The target is a lipocalin family protein from Elizabethkingia anophelis. Its site was a stretch of beta strands and a neighboring loop, mixing aromatic and acidic side chains, and the binder was a 65-residue helical miniprotein. Every structure and binding outcome here was computed, not measured.

Target: MTGTWKIVKTEIVSGKDKQKVLETKIPNDCEKKSTFEYTADGKYNILQYDYFNGACNIDEQSSISYTYNSTTKKLTIKYSEAEVYEANVEQLTKNKLQALGEYDGDYDKDGTKDYERIYLER

Starting binder: MTEEEKIAEQRIKKLERLVEEYKQEGLLSPEDTIKDLYEKSLTDPKFMLSSILAFFFYNYYLKNQ

Backbone model:
């Protein structure tokens, strides 16, 4: 898992089956510059870009704690004691990372919260 | 400033920018707030927020007010 990754797409998938794609987001040319680094010493380094003020600017730069359990496939990102994000790593190869995390919306209106599937490559 | 406070500031500024961009596109009314954007984002894909921004707003502002 350690190394620097870039997002290639994000999907919202149905909470009912975790497979039906409800929405897809593709990063624009500025967002594609963003990097997401997992370090061997347990840091998750975000460098995120977005268009604003007529230019491609750094939107977030942060360094926070993460853990990954390769047996359970559980990725945990600790933004604070109160803000802990959890995801299931569905695929991890030398150059591909695919993770499924909770999403607070319900786009197919089935009464079950949907999931966000994030596709990263390096 | 703590790293947590820095992250929160960056994310609030991002949400403020998104609200303003949607207003300029005519997708939000001039009176709409970050809370209005978040609520729309839960059921309307046009207002989709990343899970991180949605999770942040819920935990930082809605749950702790």
């Amino acid at each position: 898992m350690t190394g620097t990754w870039k997002i290639v797409k994000t999907e919202i998938v149905s909470g009912k089956d975790k497979q039906k794609v409800l929405e897809t987001k593709i990063p624009n040319d500025c967002e594609k510059k963003s990097t997401f680094e997992y370090t061997a010493d347990g840091k998750y380094n975000i460098l995120q870009y977005d268009y604003f003020n007529g230019a491609c600017n750094i939107d977030e730069q942060s360094s926070i704690s993460y853990t990954y359990n390769s047996t359970t496939k559980k990725l945990t990102i600790k933004y604070s004691e109160a803000e802990v994000y959890e995801a299931n790593v569905e695929q991890l190869t030398k150059n591909k990372l695919q993770a499924l995390g909770e999403y607070d919306g319900d786009y197919d209106k089935d009464g079950t919260k949907d999931y966000e599937r994030i596709y990263l490559e390096r | 400033m703590t790293e947590e406070e820095k992250i929160a500031e960056q994310r609030i500024k991002k949400l403020e920018r998104l609200v303003e961009e949607y207003k300029q596109e005519g997708l939000l009314s001039p009176e709409d707030t970050i809370k209005d954007l978040y609520e729309k984002s839960l059921t309307d894909p046009k207002f989709m927020l990343s899970s991180i921004l949605a999770f942040f707003f819920y935990n930082y502002y809605l749950k702790n007010q």

## Mutant 1: I52S

The binder's Ile52, in helix 3, rested against target Tyr79 and Tyr85. On this prediction, I52S would make binding no different. Serine only grazed Tyr79, suggesting that hydrophobic bulk was dispensable here. The starting design stayed.

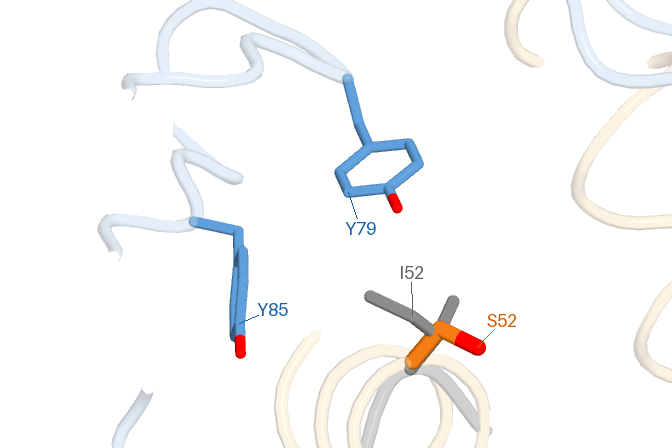
I52S near target Tyr79 and Tyr85, with the old side chain gray, the new one orange and target residues blue. Dashes in these pictures mark polar contacts in a single prediction; the description keeps to bonds found in a majority of the models.

## Mutant 2: M48R

Met48, in the binder loop before helix 3, lay against target Ile12, Lys25 and Tyr107. M48R was evaluated for its effect on binding, and the computed call was favorable. Arginine still touched Ile12 and Tyr107, traded Lys25 for Glu23, hydrogen-bonded to Thr10 and formed a salt bridge with Glu116. Its long stem probably replaced methionine's packing while its charged tip satisfied polar neighbors. This became the best design so far.

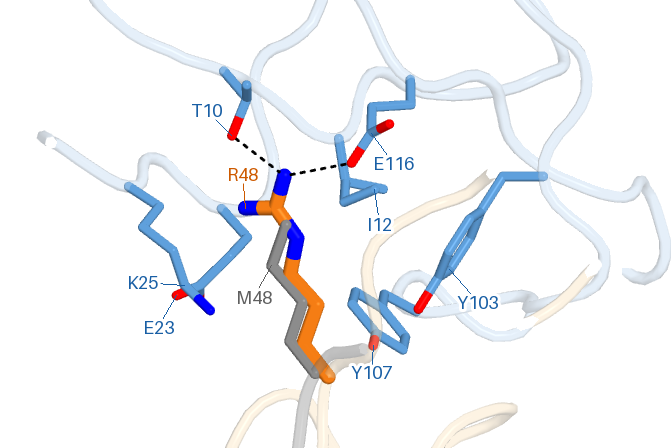
M48R among target Thr10, Ile12, Glu23, Lys25, Tyr107 and Glu116.

## Mutant 3: S41T

The binder's Ser41, in helix 2, hydrogen-bonded through its backbone to target Tyr107. Compared with the best design so far, S41T produced looser predicted binding. Threonine kept that bond, although binder Ser51 lost one to target Tyr85. The local contacts did not explain the setback.

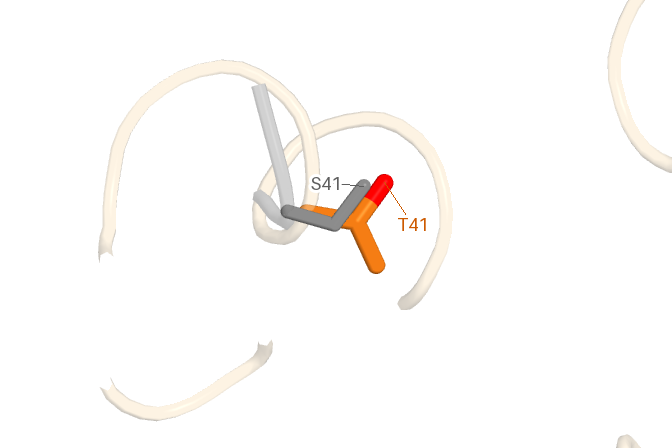
S41T, with no target residue close enough to be drawn.

## Mutant 4: P45K and S50D

In the binder loop, Pro45 touched target Glu23 and Tyr107, while Ser50 brushed Tyr103 and Glu116. On this prediction, P45K with S50D would leave binding about the same. Lys45 kept Tyr107 and hydrogen-bonded to the backbone of target Leu22. Asp50 paired with target Lys25 but sat near Glu116, so attraction and repulsion may have canceled. Neither change was kept.

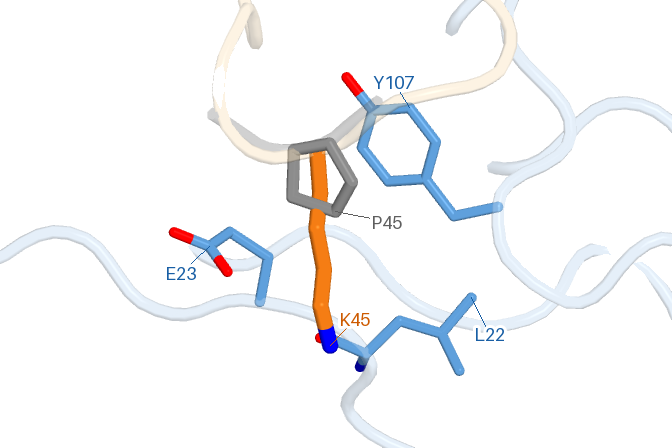
P45K beside target Leu22, Glu23 and Tyr107.

## Mutant 5: L42K and I52E

The binder's Leu42, in helix 2, lay on target Asp104 and Gly105, with a backbone bond to Asp106; Ile52 met Tyr79 and Tyr85. L42K and I52E were evaluated together, and the predicted effect was favorable. Lys42 retained leucine's contacts, while Glu52 stayed on Tyr85 and hydrogen-bonded to target Tyr44. Lysine plausibly suited the acidic loop and glutamate the tyrosine hydroxyls, though neither was tested alone. Both were carried forward.

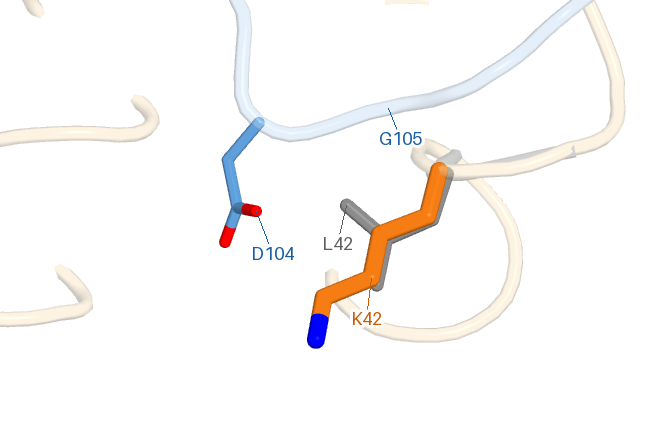
L42K beside target Asp104 and Gly105.

## Mutant 6: K42L and R48K

The binder's Lys42 lay along target Asp104 to Asp106, and Arg48 engaged Thr10, Ile12, Glu23, Tyr107 and Glu116. Against the best design so far, K42L with R48K produced far looser modelled binding. Leu42 made the same contacts as before. Lys48 kept the Glu116 salt bridge but lost Thr10 and Glu23, hinting that charge alone could not replace arginine's broad tip, though the reversal at 42 may also have contributed.

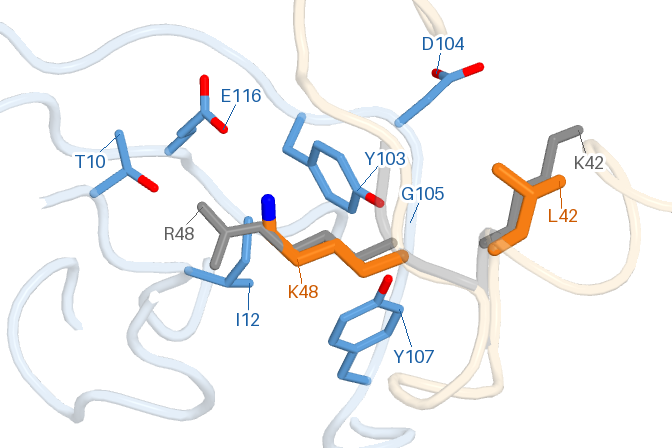
R48K and K42L with target Thr10, Ile12, Asp104, Gly105 and Glu116.

## Mutant 7: E3V and K6R

In binder helix 1, Glu3 hydrogen-bonded to the backbone of target Ser63, and Lys6 grazed Gln61. On this prediction, E3V with K6R would make binding weaker. Val3 only brushed Ser63, and Arg6 found no lasting partner. Valine's side chain cannot hydrogen-bond, which may account for part of the loss.

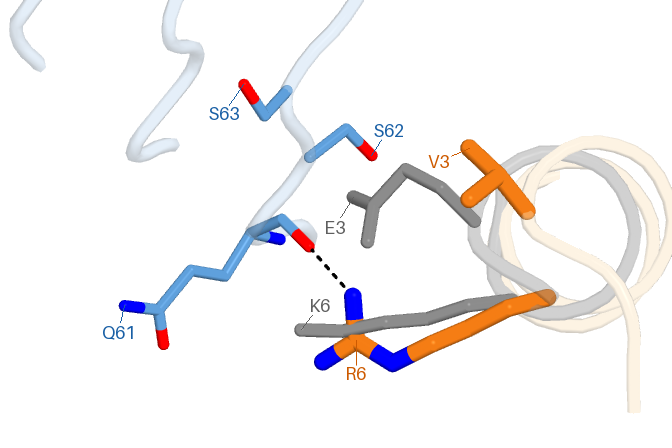
E3V and K6R near target Gln61, Ser62 and Ser63.

## Mutant 8: A54Q

The binder's Ala54, in helix 3, had no consistent target contact. A54Q was assessed for its effect on binding, and the computed call was favorable. Glutamine reached target Tyr103 and Asp104 and hydrogen-bonded to the Asp104 backbone, apparently spanning a gap that alanine could not. It joined the best design so far.

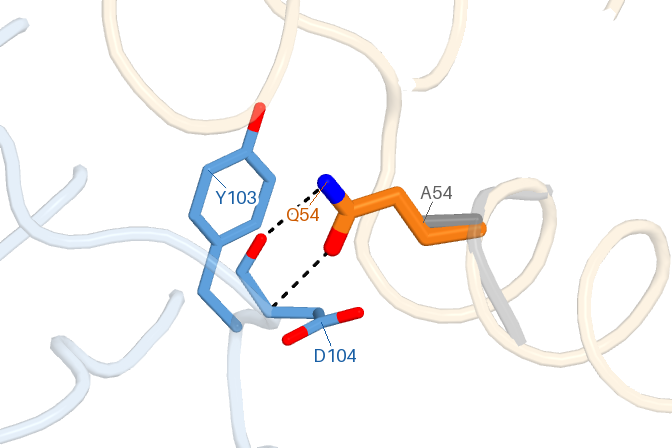
A54Q beside target Tyr103 and Asp104.

## Mutant 9: P45K

The binder's Pro45 now rested on target Tyr107. Compared with the best design so far, P45K alone produced equivalent predicted binding. Lysine touched Glu23 as well as Tyr107 but formed no salt bridge, so its charge probably added little. Proline stayed.

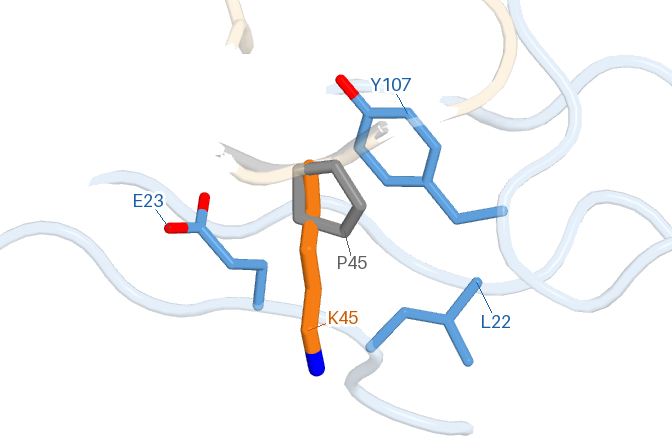
P45K near target Leu22, Glu23 and Tyr107.

## Mutant 10: R17Y and Q54T

Arg17, in binder helix 1, touched target Phe52 and paired with Asp59; Gln54 held Tyr103 and Asp104. On this prediction, R17Y with Q54T would weaken binding. Tyr17 lay against target Tyr51 and Phe52 and bonded to the Tyr51 backbone, but gave up the salt bridge. The shorter Thr54 reached only Tyr103. Either loss could have outweighed the added aromatic packing.

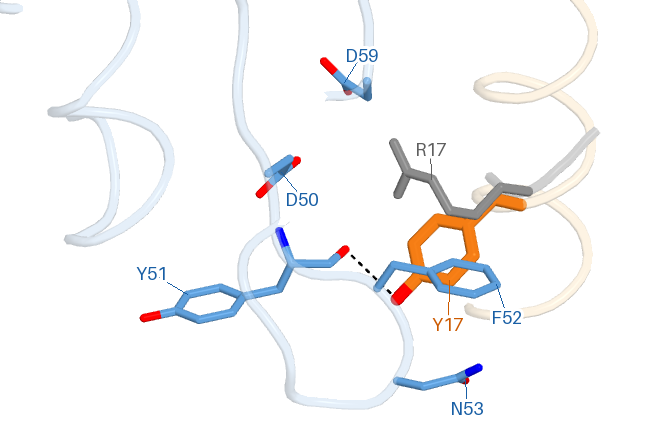
R17Y with target Tyr51, Phe52 and Asp59.

## Mutant 11: S41E and E52R

The backbone of binder Ser41 bonded to target Tyr103 and Tyr107, and Glu52 now bonded to Tyr79. S41E and E52R were evaluated together, and the predicted call was unfavorable. Glu41 still bonded to both tyrosines. Arg52 touched target Ile46 and Tyr79 and paired with Glu60, while binder Arg11 lost its bond to Tyr79. The new arginine may have competed with Arg11 for the same partners, but the changes were not separated.

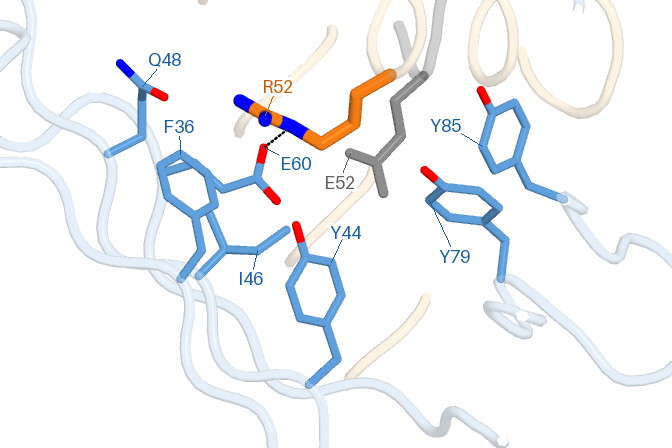
E52R among target Tyr44, Ile46, Glu60, Tyr79 and Tyr85.

## Mutant 12: T43I and Q54R

Thr43, in binder helix 2, skimmed target Tyr107, and Gln54 engaged Tyr103 and Asp104. Relative to the best design so far, T43I with Q54R produced much looser predicted binding. Ile43 remained peripheral. Arg54 kept glutamine's contacts and added a salt bridge to Asp104, while binder Lys42 lost its own bridge to that residue. Competing positive charges might have played a part, but the contacts hardly explained so large a drop.

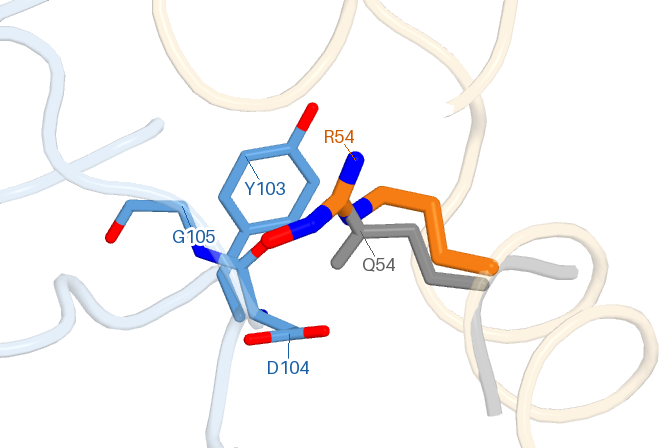
Q54R beside target Tyr103, Asp104 and Gly105.

## Mutant 13: R48D and F55S

The binder's Arg48 engaged target Thr10, Ile12, Glu23, Tyr103 and Glu116, while Phe55, in helix 3, covered Tyr79 and Glu83 through Tyr85. On this prediction, R48D with F55S would make binding far weaker. Asp48 paired with target Lys25 and bonded to Tyr103, abandoning arginine's other partners, and Ser55 held only Glu83. Lost packing at both positions and a negative charge near Glu116 were plausible causes.

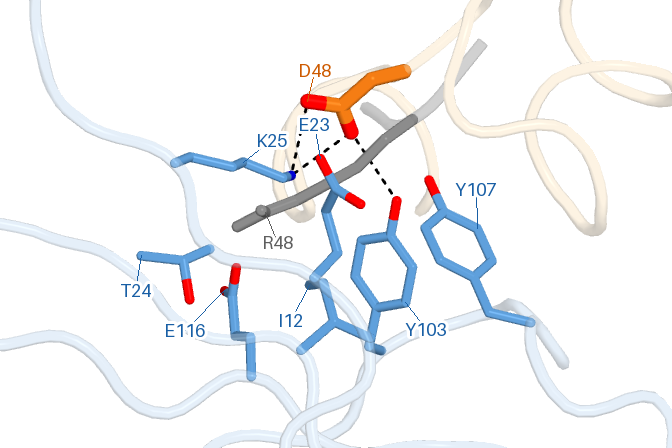
R48D among target Ile12, Glu23, Lys25, Tyr103 and Glu116.

## Mutant 14: F55N and Y58Q

In binder helix 3, Phe55 covered target Tyr79 and Glu83 through Tyr85, while Tyr58 had no stable partner. F55N and Y58Q were assessed together, and the computed verdict was favorable. Asn55 touched Tyr85 and hydrogen-bonded to the backbone of target Val84, and Gln58 reached and bonded to Asp104. Well-placed amides seemingly outweighed the lost aromatic packing, though their separate shares were unknown. Both entered the best design so far.

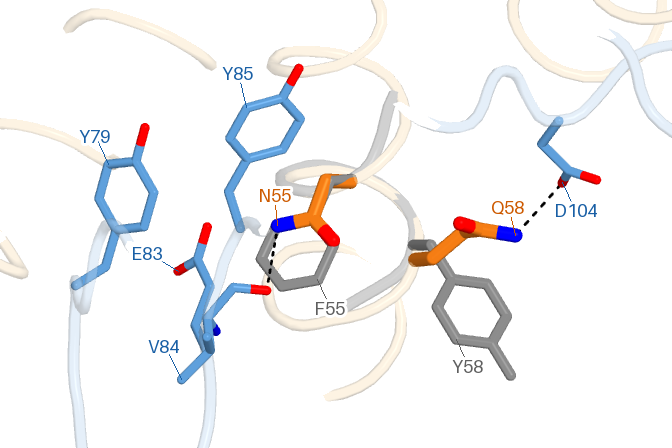
F55N and Y58Q with target Glu83, Val84, Tyr85 and Asp104.

## Mutant 15: K42A and R48Q

The binder's Lys42 paired with target Asp104, and Arg48 linked Thr10 and Glu116. Compared with the best design so far, K42A with R48Q produced looser modelled binding. Ala42 kept only the backbone bond to Asp106, and Gln48 lay on target Ile12, Lys25 and Tyr107, much as methionine had. Removing positive charge from this acidic surface was the likely cost.

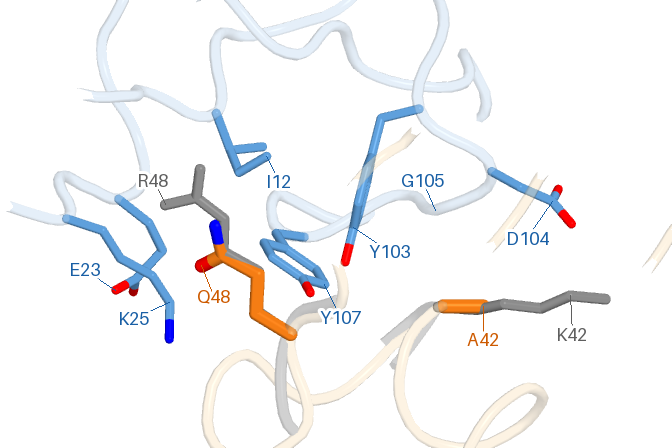
R48Q and K42A with target Ile12, Lys25, Asp104 and Tyr107.

## Mutant 16: E4L and E52N

Glu4, in binder helix 1, bonded to target Ser80 but sat near the like-charged Glu83; Glu52 bonded to Tyr79 and touched Tyr85. On this prediction, E4L with E52N would make binding no different. Leu4 made only glancing contact, perhaps trading a lost bond for less repulsion. Asn52 preserved glutamate's contacts, suggesting that negative charge was unnecessary there. Neither was kept.

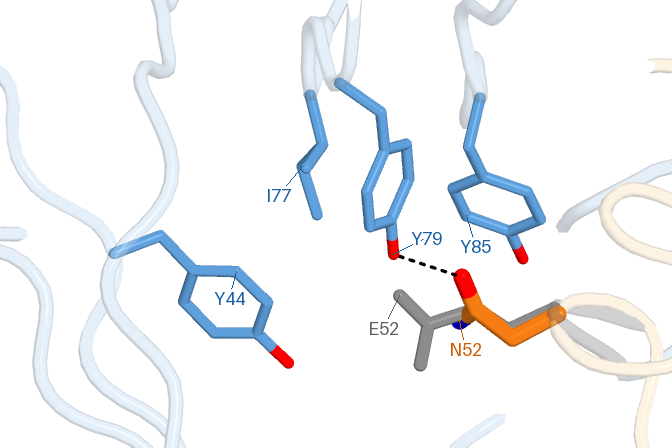
E52N among target Tyr44, Ile77, Tyr79 and Tyr85.

## Mutant 17: R48Y

The binder's Arg48 still joined target Thr10 and Glu116 while touching Ile12, Glu23 and Tyr103. R48Y was evaluated alone, and the predicted call was unfavorable. Tyrosine lay against Ile12, Lys25 and Tyr103 and hydrogen-bonded to Glu116. Bulk and a neutral bond apparently could not replace the salt bridge and the link to Thr10.

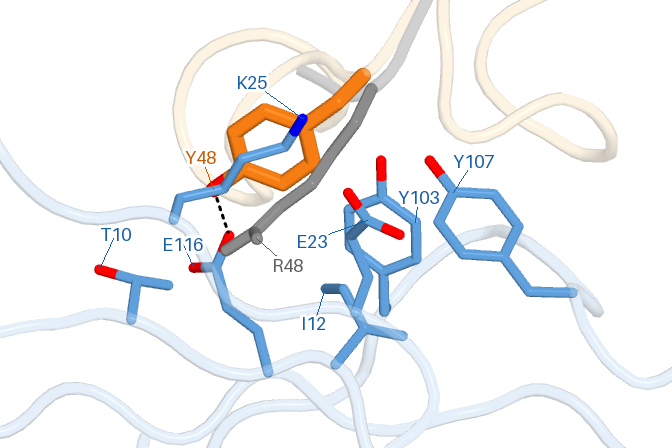
R48Y among target Thr10, Ile12, Lys25, Tyr103 and Glu116.

## Mutant 18: P30E and P45K

Pro30 sat in a binder loop with no regular target contact, and Pro45 touched target Glu23 and Tyr107. Against the best design so far, P30E with P45K produced equivalent predicted binding. Glu30 found no partner and Lys45 matched proline's contacts, leaving little apparent gain. Neither was kept.

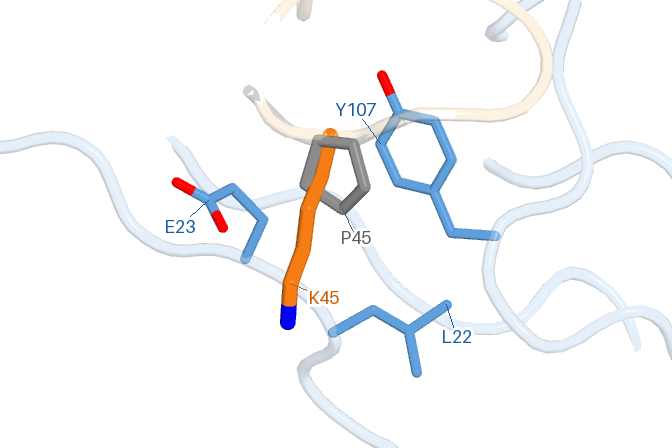
P45K next to target Leu22, Glu23 and Tyr107.

## What this target wants

The overall best was mutant 14, carrying L42K, M48R, I52E, A54Q, F55N and Y58Q. It was predicted to bind far better than the start, with a confidently modelled interface.

Final binder: MTEEEKIAEQRIKKLERLVEEYKQEGLLSPEDTIKDLYEKSKTDPKFRLSSELQNFFQNYYLKNQ

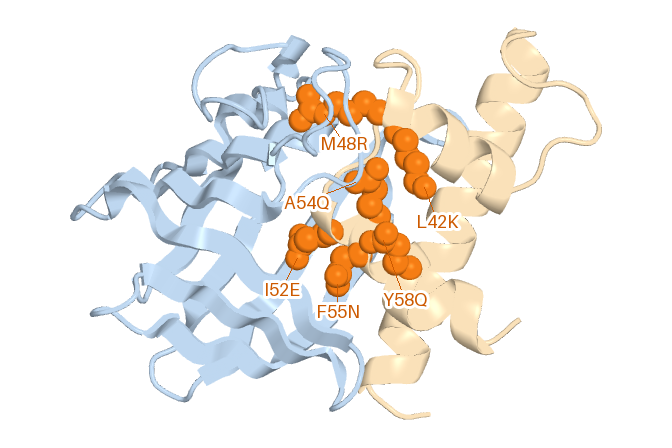
The final complex, with the target pale blue, the binder pale orange and side chains that differ from the start as orange spheres.

The predictions favored long polar side chains that both packed and hydrogen-bonded. The clearest cases were binder Arg48, spanning target Thr10, Ile12 and Glu116, and Gln54, reaching Tyr103 and the Asp104 backbone. With support only from paired changes, they also favored Lys42 and Gln58 at target Asp104, Asn55 at the Val84 backbone, and glutamate or asparagine at binder position 52 near Tyr79 and Tyr85.

Binder Arg11, Lys14 and Arg17 supplied positive charge to target Asp59 and Glu60, and Ser51 bonded to Tyr85 and Glu116, although none of these was tested alone. Position 45 tolerated proline or lysine.

The predictions argued against replacing binder Arg48 or Ser41 and, less certainly, against losing Glu3 or Arg17, shortening Gln54, or putting arginine at 52 or 54. On this acidic surface, a new salt bridge was not enough, and it seemed best to avoid competing for a partner that the binder already held.